Interviewer: How does a nanobody grip a surface where oily side chains lie among small polar residues and charges? That is the problem posed by the eL8/eL30/eS12/Gadd45 domain-containing ribosomal protein of a Nitrososphaeria archaeon.

The target sequence is MYTWRRKALSRTEDEALLQGIESSLGVITKTGKIVFGARNVEWALRGRRVKVVLTAKNAPPAIRARICSLTSKKGIPTFKSHKSNMELGEECGRPHMISTLAILDFGGSLVGQRLK

The starting nanobody is QVQLQESGGGLVQPGGSLRLSCAASGDVRKIIREGWYRQSPGKQRELVATIVDLGGGPHVYSVKGRFTISRENAKNAWYLQMNSLKPEDTGVYYCHALDLDFRASWGQGTQVTVSS

Designer: It has to cover nonpolar surface without stranding polar groups. Every structure and outcome here is computed, and none is measured. Numbering runs sequentially along each chain, with no antibody scheme.

At the start, the binder's CDR2 loop lies along a target helix from Ala16 to Val27. The binder's Glu34 and Asp101 form salt bridges with the target's Arg114 and Lys51. Each round is compared with the incumbent, the best design so far.

Interviewer: True or false: the G55A/R103E variant is predicted to bind less tightly than the starting design.

Designer: True, by a wide margin. The binder's Gly55 grazes the target's Ser24, Val27 and Leu110, while Arg103 in CDR3 has no lasting partner. The variant has no reliable placement. An added methyl may crowd CDR2, but the charge reversal could also matter.

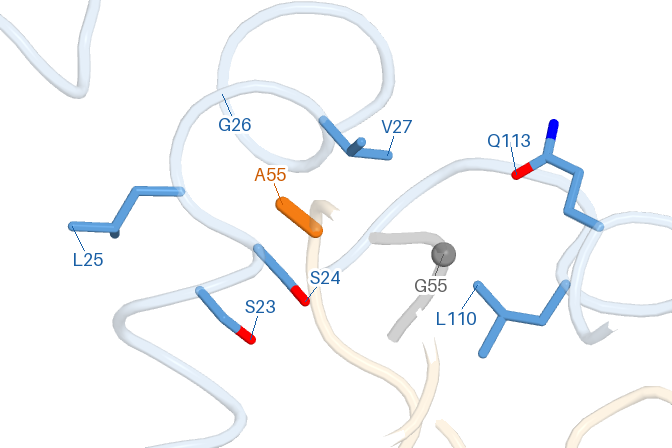
G55A near the target's Ser24, Val27 and Leu110, with the old side chain gray, the new one orange and target residues blue. These views use one predicted model apiece and draw its polar contacts as dashes; only those that persist from model to model count as bonds in the text.

Interviewer: Describe the change in predicted affinity from I31Q.

Designer: It holds about steady, so the incumbent stays. In CDR1, isoleucine and glutamine both hydrogen-bond to the target's Arg114 through their backbone, which probably explains the tolerance. The binder's Leu100 also settles against the target's Phe106, without evident benefit.

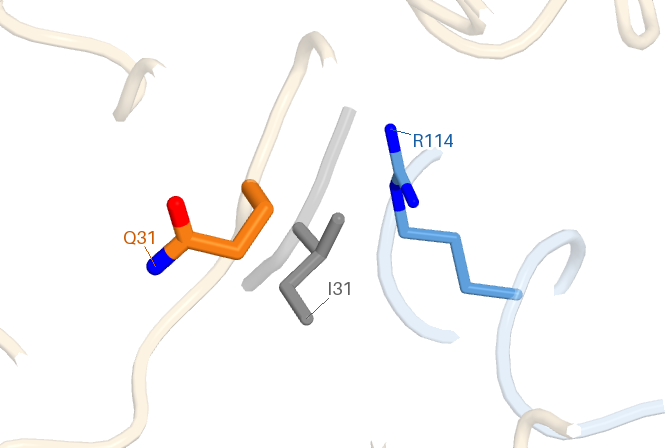
I31Q beside the target's Arg114.

Interviewer: Is I51E/H59T harmful or helpful?

Designer: Very harmful, by prediction. In CDR2, Ile51 makes no steady target contact, while His59 rests against the target's Gln19 and Gly20. No convincing complex emerges. Threonine may be too short to cover that patch, or glutamate may unsettle the loop's base.

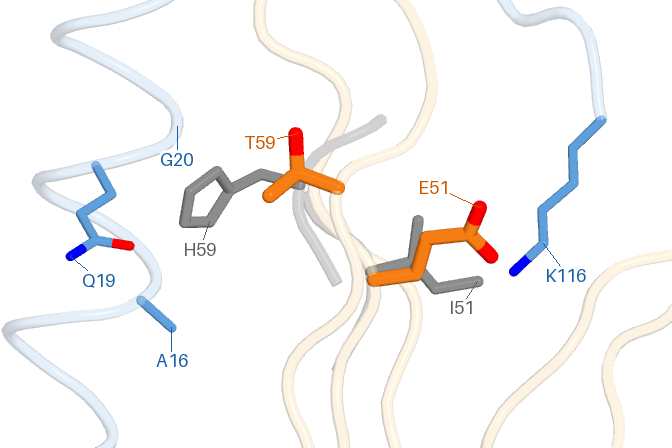
I51E/H59T with the target's Ala16, Gln19 and Gly20.

Interviewer: True or false: L54D weakens predicted binding.

Designer: True, severely. The binder's Leu54 nestles against the target's Gly20, Ile21 and Phe106, and with aspartate the placement becomes uncertain. A carboxylate there would presumably give up water with no countercharge to compensate.

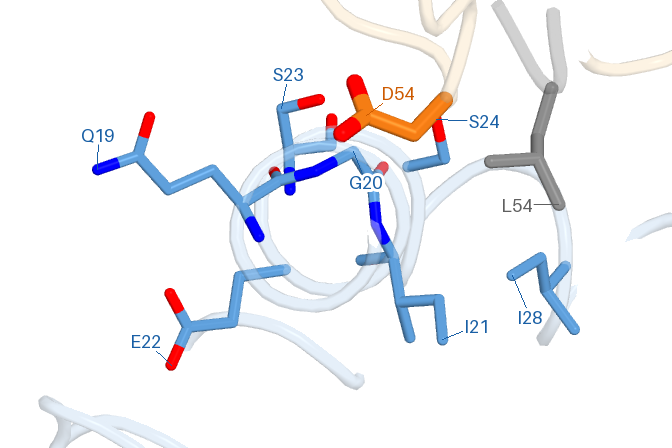
L54D with the target's Gly20, Ile21 and Ile28.

Interviewer: What happens to predicted affinity with I51F/G56T?

Designer: It falls steeply, with no dependable pose. The binder's Gly56 skims the target's Ser23, Ser24 and Val27, where a branched side chain may not fit. Ile51 has no stable target partner, but a ring there could disturb the nanobody itself.

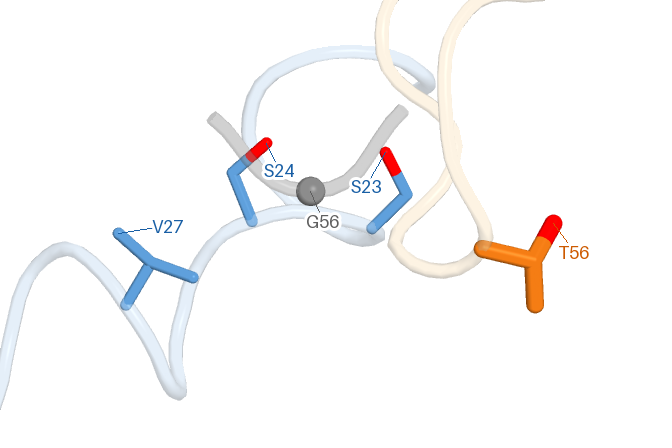
G56T near the target's Ser23, Ser24 and Val27.

Interviewer: Does P58F/H59E help or harm?

Designer: It appears very harmful, and the model cannot place the variant confidently. The binder's Pro58 has no steady contact but may shape CDR2, and the His59 ring covers the target's Gln19 and Gly20. Losing either could be responsible.

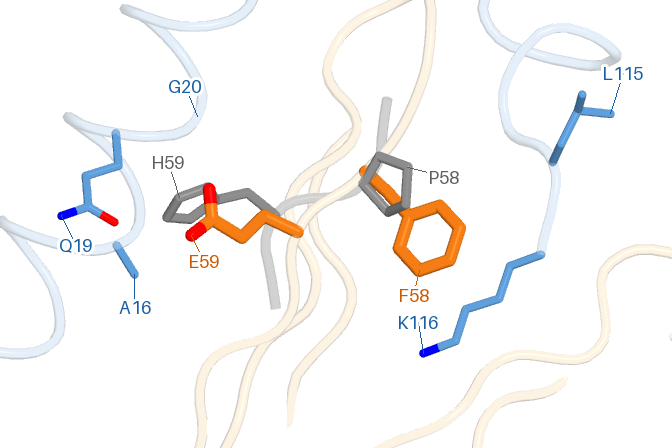
P58F/H59E with the target's Ala16, Gln19 and Gly20.

Interviewer: True or false: L54Y/G56A is expected to bind less tightly than the incumbent.

Designer: True, far less tightly, with no trustworthy pose. Both substitutions add bulk where CDR2 meets the target helix. Tyrosine may overfill the leucine's space by the target's Ile21, and alanine may crowd its Ser23 and Ser24.

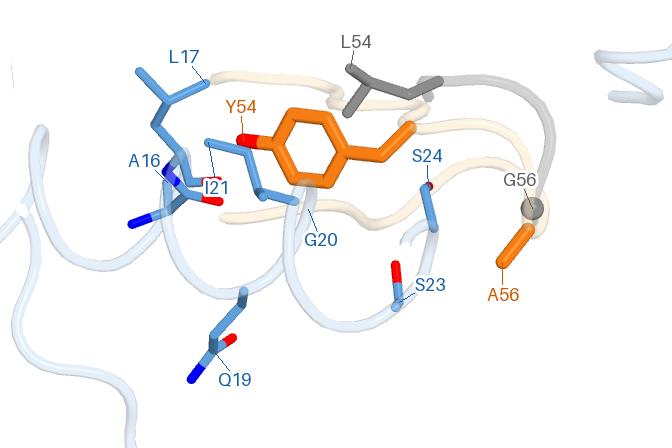
L54Y/G56A with the target's Gly20, Ile21, Ser23 and Ser24.

Interviewer: How does predicted affinity respond to L54V?

Designer: It drops sharply, and the pose is again unresolved. Valine is nonpolar too, but it is shorter and branches nearer the backbone. I infer that reaching the target's Ile21 and Phe106 takes the right shape as well as hydrophobicity.

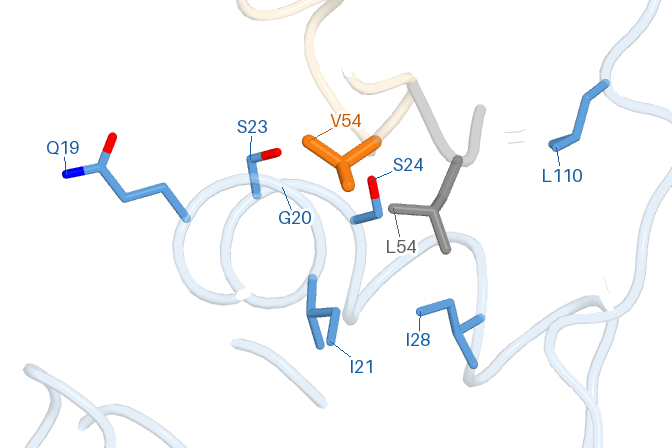
L54V with the target's Gly20, Ile21, Ile28 and Leu110.

Interviewer: Is D53M/G56Y harmful or helpful?

Designer: Harmful, the prediction suggests. The binder's Asp53 lightly brushes the target's Leu110 and Arg114, and Gly56 lies by its Ser23 and Ser24. Both replacements are larger and may crowd the site, though no clear pose is available to show it.

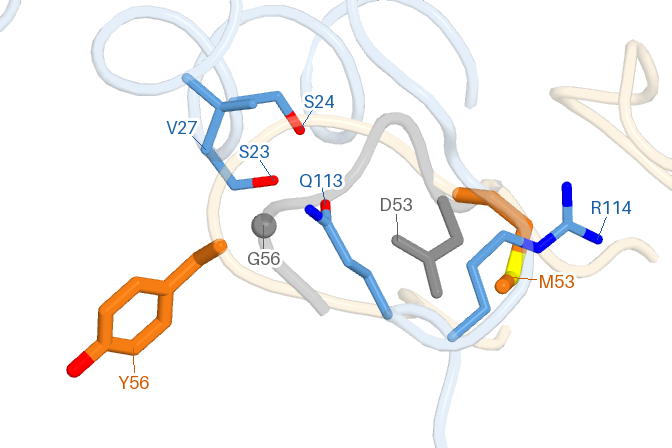
D53M/G56Y with the target's Ser23, Ser24, Val27 and Arg114.

Interviewer: True or false: I31V/L100K lowers predicted affinity.

Designer: True, and the placement turns doubtful. The binder's Leu100, in CDR3, sits at the edge of the target's Lys51 and Phe106, so lysine could bring like charges together. Position 31 bonds to the target's Arg114 through its backbone and tolerates glutamine, making I31V the less obvious suspect.

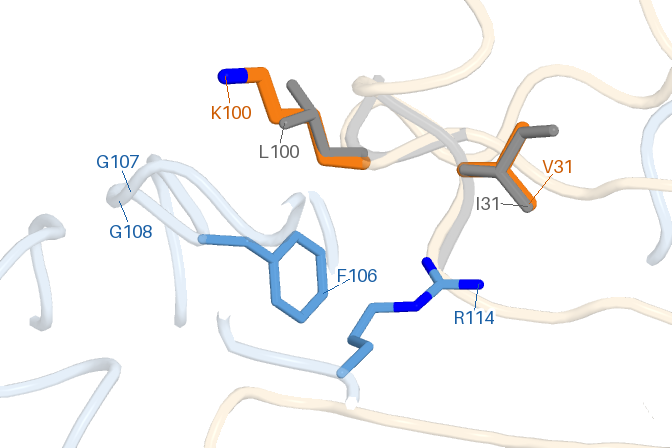
I31V/L100K with the target's Phe106 and Arg114.

Interviewer: Describe the change in predicted affinity from D53N/L100V.

Designer: It rises greatly, and this becomes the incumbent. The binder's Val100 sits against the target's Phe106, which leucine only grazed, while Asn53 has no steady contact. The binder's Ile32 gains the target's Leu17, and its Phe102 trades the target's Phe106 for Phe79. The backbone bond from the binder's Ile31 to the target's Arg114 disappears. Better nonpolar fit may explain the gain, though removing the aspartate's charge could contribute.

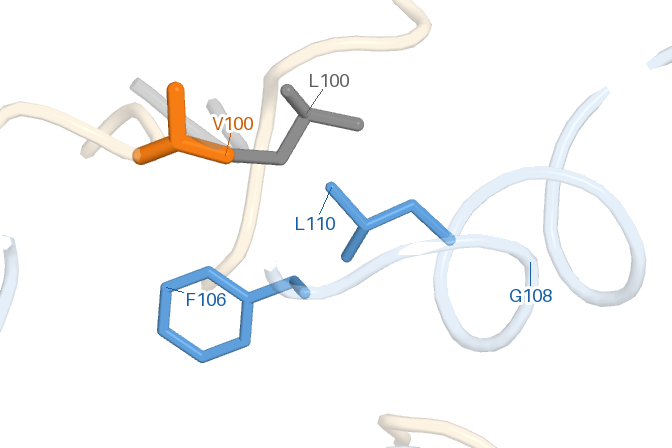
L100V with the target's Phe106, Gly108 and Leu110.

Interviewer: With D53N/L100V in place, is G57T harmful or helpful?

Designer: Very harmful, apparently, as no credible pose is predicted. The binder's Gly57 makes only glancing contact with the target's Ser23. Threonine restricts the backbone and may not suit CDR2 as it sits in this design, but the contacts do not settle the cause.

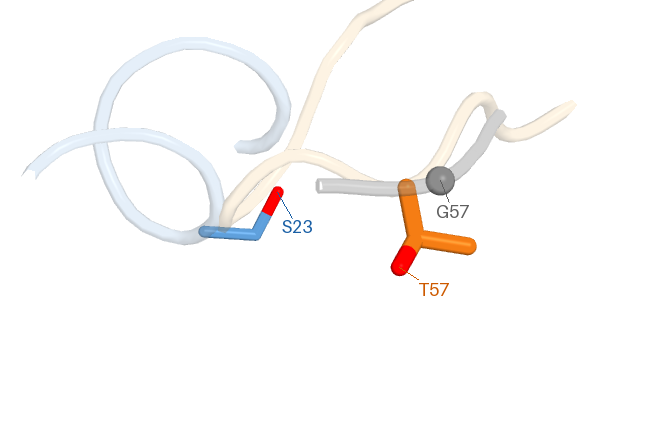
G57T beside the target's Ser23.

Interviewer: True or false: I32V/G57L is predicted to bind less tightly than the incumbent.

Designer: True, much less tightly, with no settled placement. The binder's Ile32, in CDR1, touches the target's Leu17 and Leu110, and valine has one carbon fewer to span them. Leucine at 57 also adds bulk by the target's Ser23, so the blame cannot be assigned.

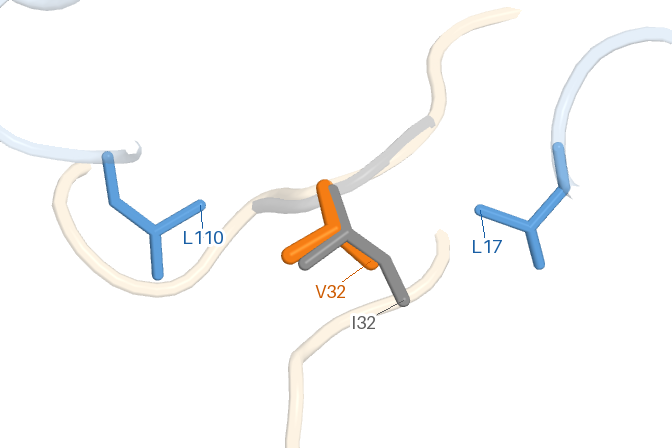
I32V with the target's Leu17 and Leu110.

Interviewer: What does G56Q/H96F do to predicted affinity?

Designer: It falls a long way, and the pose becomes unreliable. In the incumbent, the binder's Gly56 backbone hydrogen-bonds to the target's Ser24, while His96 in CDR3 has no consistent contact. Glutamine may disrupt that close approach, though the phenylalanine's part is unknown.

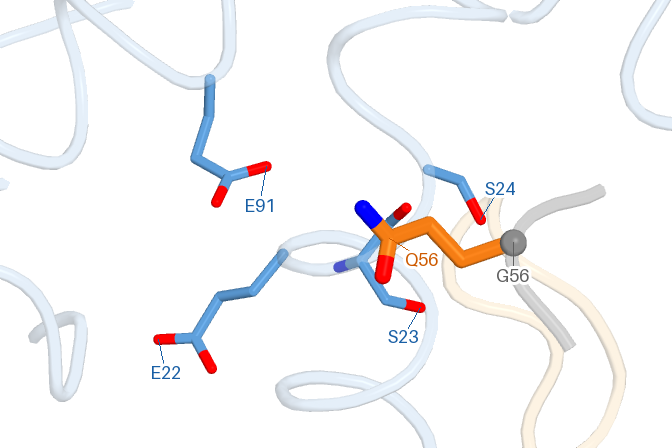
G56Q with the target's Glu22, Ser23 and Ser24.

Interviewer: Does V52A/A104G help or harm?

Designer: It looks very harmful, with no firm pose predicted. The binder's Val52 covers the target's Ala16 and Leu17, where alanine might leave a gap. Its Ala104 only brushes the target's Tyr2, but glycine there could loosen CDR3.

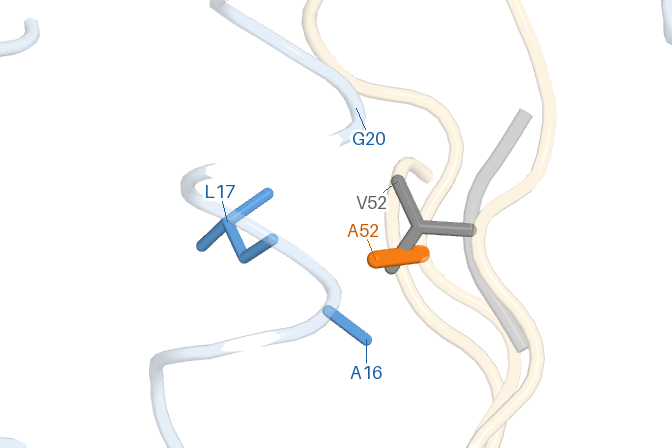
V52A with the target's Ala16, Leu17 and Gly20.

Interviewer: True or false: N53S/L54I weakens predicted binding.

Designer: True, greatly, and the pose shifts. The binder's Leu54 contacts the target's Ile21 and Phe106 and has a backbone bond to Ser24. Isoleucine keeps the nonpolar contacts and adds Gly20 and Leu110, but lacks that bond. Ser53, replacing an unengaged asparagine, skims the target's Ser109 and Leu110.

The binder's Gly55 gains a backbone bond to the target's Ser109, but Gly56 loses its bond to Ser24, and His59 leaves Gln19 and Gly20. Branching near the backbone may displace the loop, consistent with L54V, although N53S is not excluded.

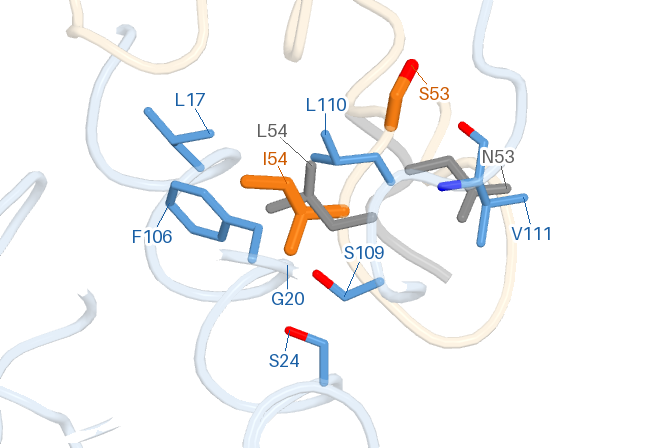
N53S/L54I with the target's Gly20, Ser24, Phe106, Ser109 and Leu110.

Interviewer: Describe the change in predicted affinity from L98F/V100I.

Designer: It falls heavily, leaving no assured pose. In CDR3, Leu98 just reaches the target's Leu17, and Val100 meets its Phe106. Enlarging both may overfill that space.

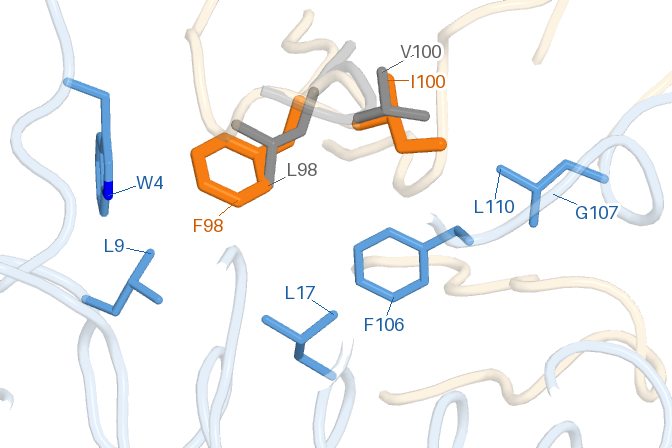
L98F/V100I with the target's Trp4, Leu17, Phe106 and Leu110.

Interviewer: Is K30S/R33L harmful or helpful?

Designer: Helpful, by prediction, and it becomes the incumbent. In CDR1, neither lysine nor serine at 30 holds a target contact. Arg33 hydrogen-bonds to the backbone of the target's Glu13, whereas Leu33 lies against that residue. The binder's His96 now contacts and hydrogen-bonds to Glu13, and its Leu54 gains a backbone bond to the target's Ser109. The smaller leucine may make room for the histidine, though the substitutions are not separated.

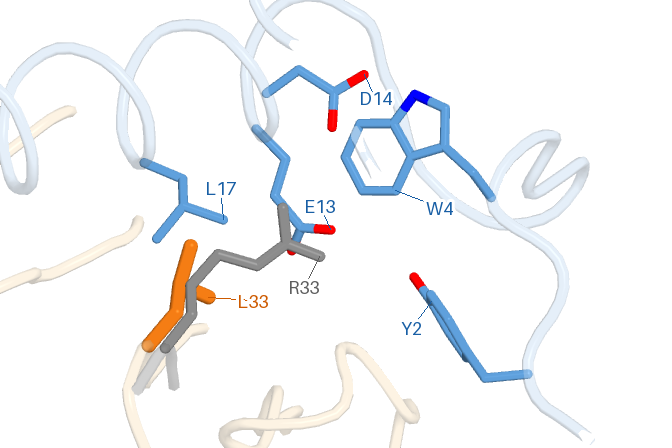
R33L with the target's Glu13, Asp14 and Leu17.

Interviewer: True or false: G57T, now added to the incumbent carrying K30S/R33L, lowers predicted affinity.

Designer: False; it is predicted to bind more tightly and is kept. Where glycine grazed the target's Ser23, Thr57 hydrogen-bonds to it through the backbone. The binder's Leu33 gains the target's Leu17, and framework Arg71 gains Val111. The binder's His59 picks up the target's Ala16 but loses Gly20 and a bond to Ser23, and its Asn53 loses contact with Gln113.

The same substitution fares badly without K30S/R33L. Perhaps that pair seats the nanobody so that threonine can steady CDR2.

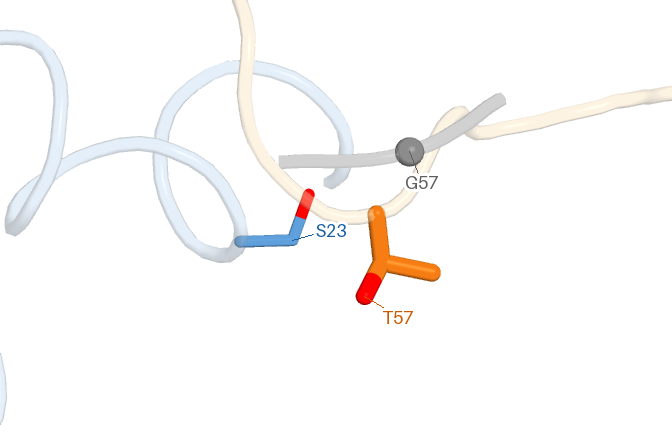
G57T next to the target's Ser23.

Interviewer: Which design is best overall?

Designer: The one carrying K30S/R33L/D53N/G57T/L100V. It has a confidently modelled interface and is predicted to bind far better than the start.

Its sequence is QVQLQESGGGLVQPGGSLRLSCAASGDVRSIILEGWYRQSPGKQRELVATIVNLGGTPHVYSVKGRFTISRENAKNAWYLQMNSLKPEDTGVYYCHALDVDFRASWGQGTQVTVSS

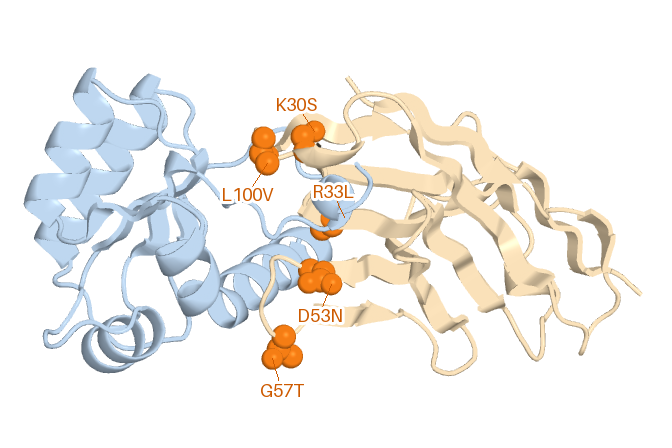
The whole final complex, with the target pale blue, the binder pale orange and side chains differing from the start as orange spheres.

Interviewer: What does this target want from a binder?

Designer: The predictions favor closely fitted nonpolar side chains. The clearest case is leucine at binder position 54, against the target's Ile21, Ile28 and Phe106. The binder's Ile32, Leu33, Leu98, Val100 and Phe102 cover the target's Leu17 and Phe106, while its Val52 and His59 lie along the helix around Ala16.

Polar contacts surround that core. The backbone of the binder's Gly56 and Thr57 bonds to the target's Ser24 and Ser23. The binder's Tyr37 and His96 hydrogen-bond to the target's Glu13, and its Asp101 pairs with Lys51.

The predictions disfavor a charged or shorter residue at binder position 54. Less certainly, because those substitutions come in pairs, they disfavor side chains at 55 and 56, trimming 32 or 52, replacing His59, lysine at 100, and enlarging 98 and 100 together. They favor threonine at 57 only alongside Ser30 and Leu33, so a substitution that fares badly in one design can merit another look once the interface changes.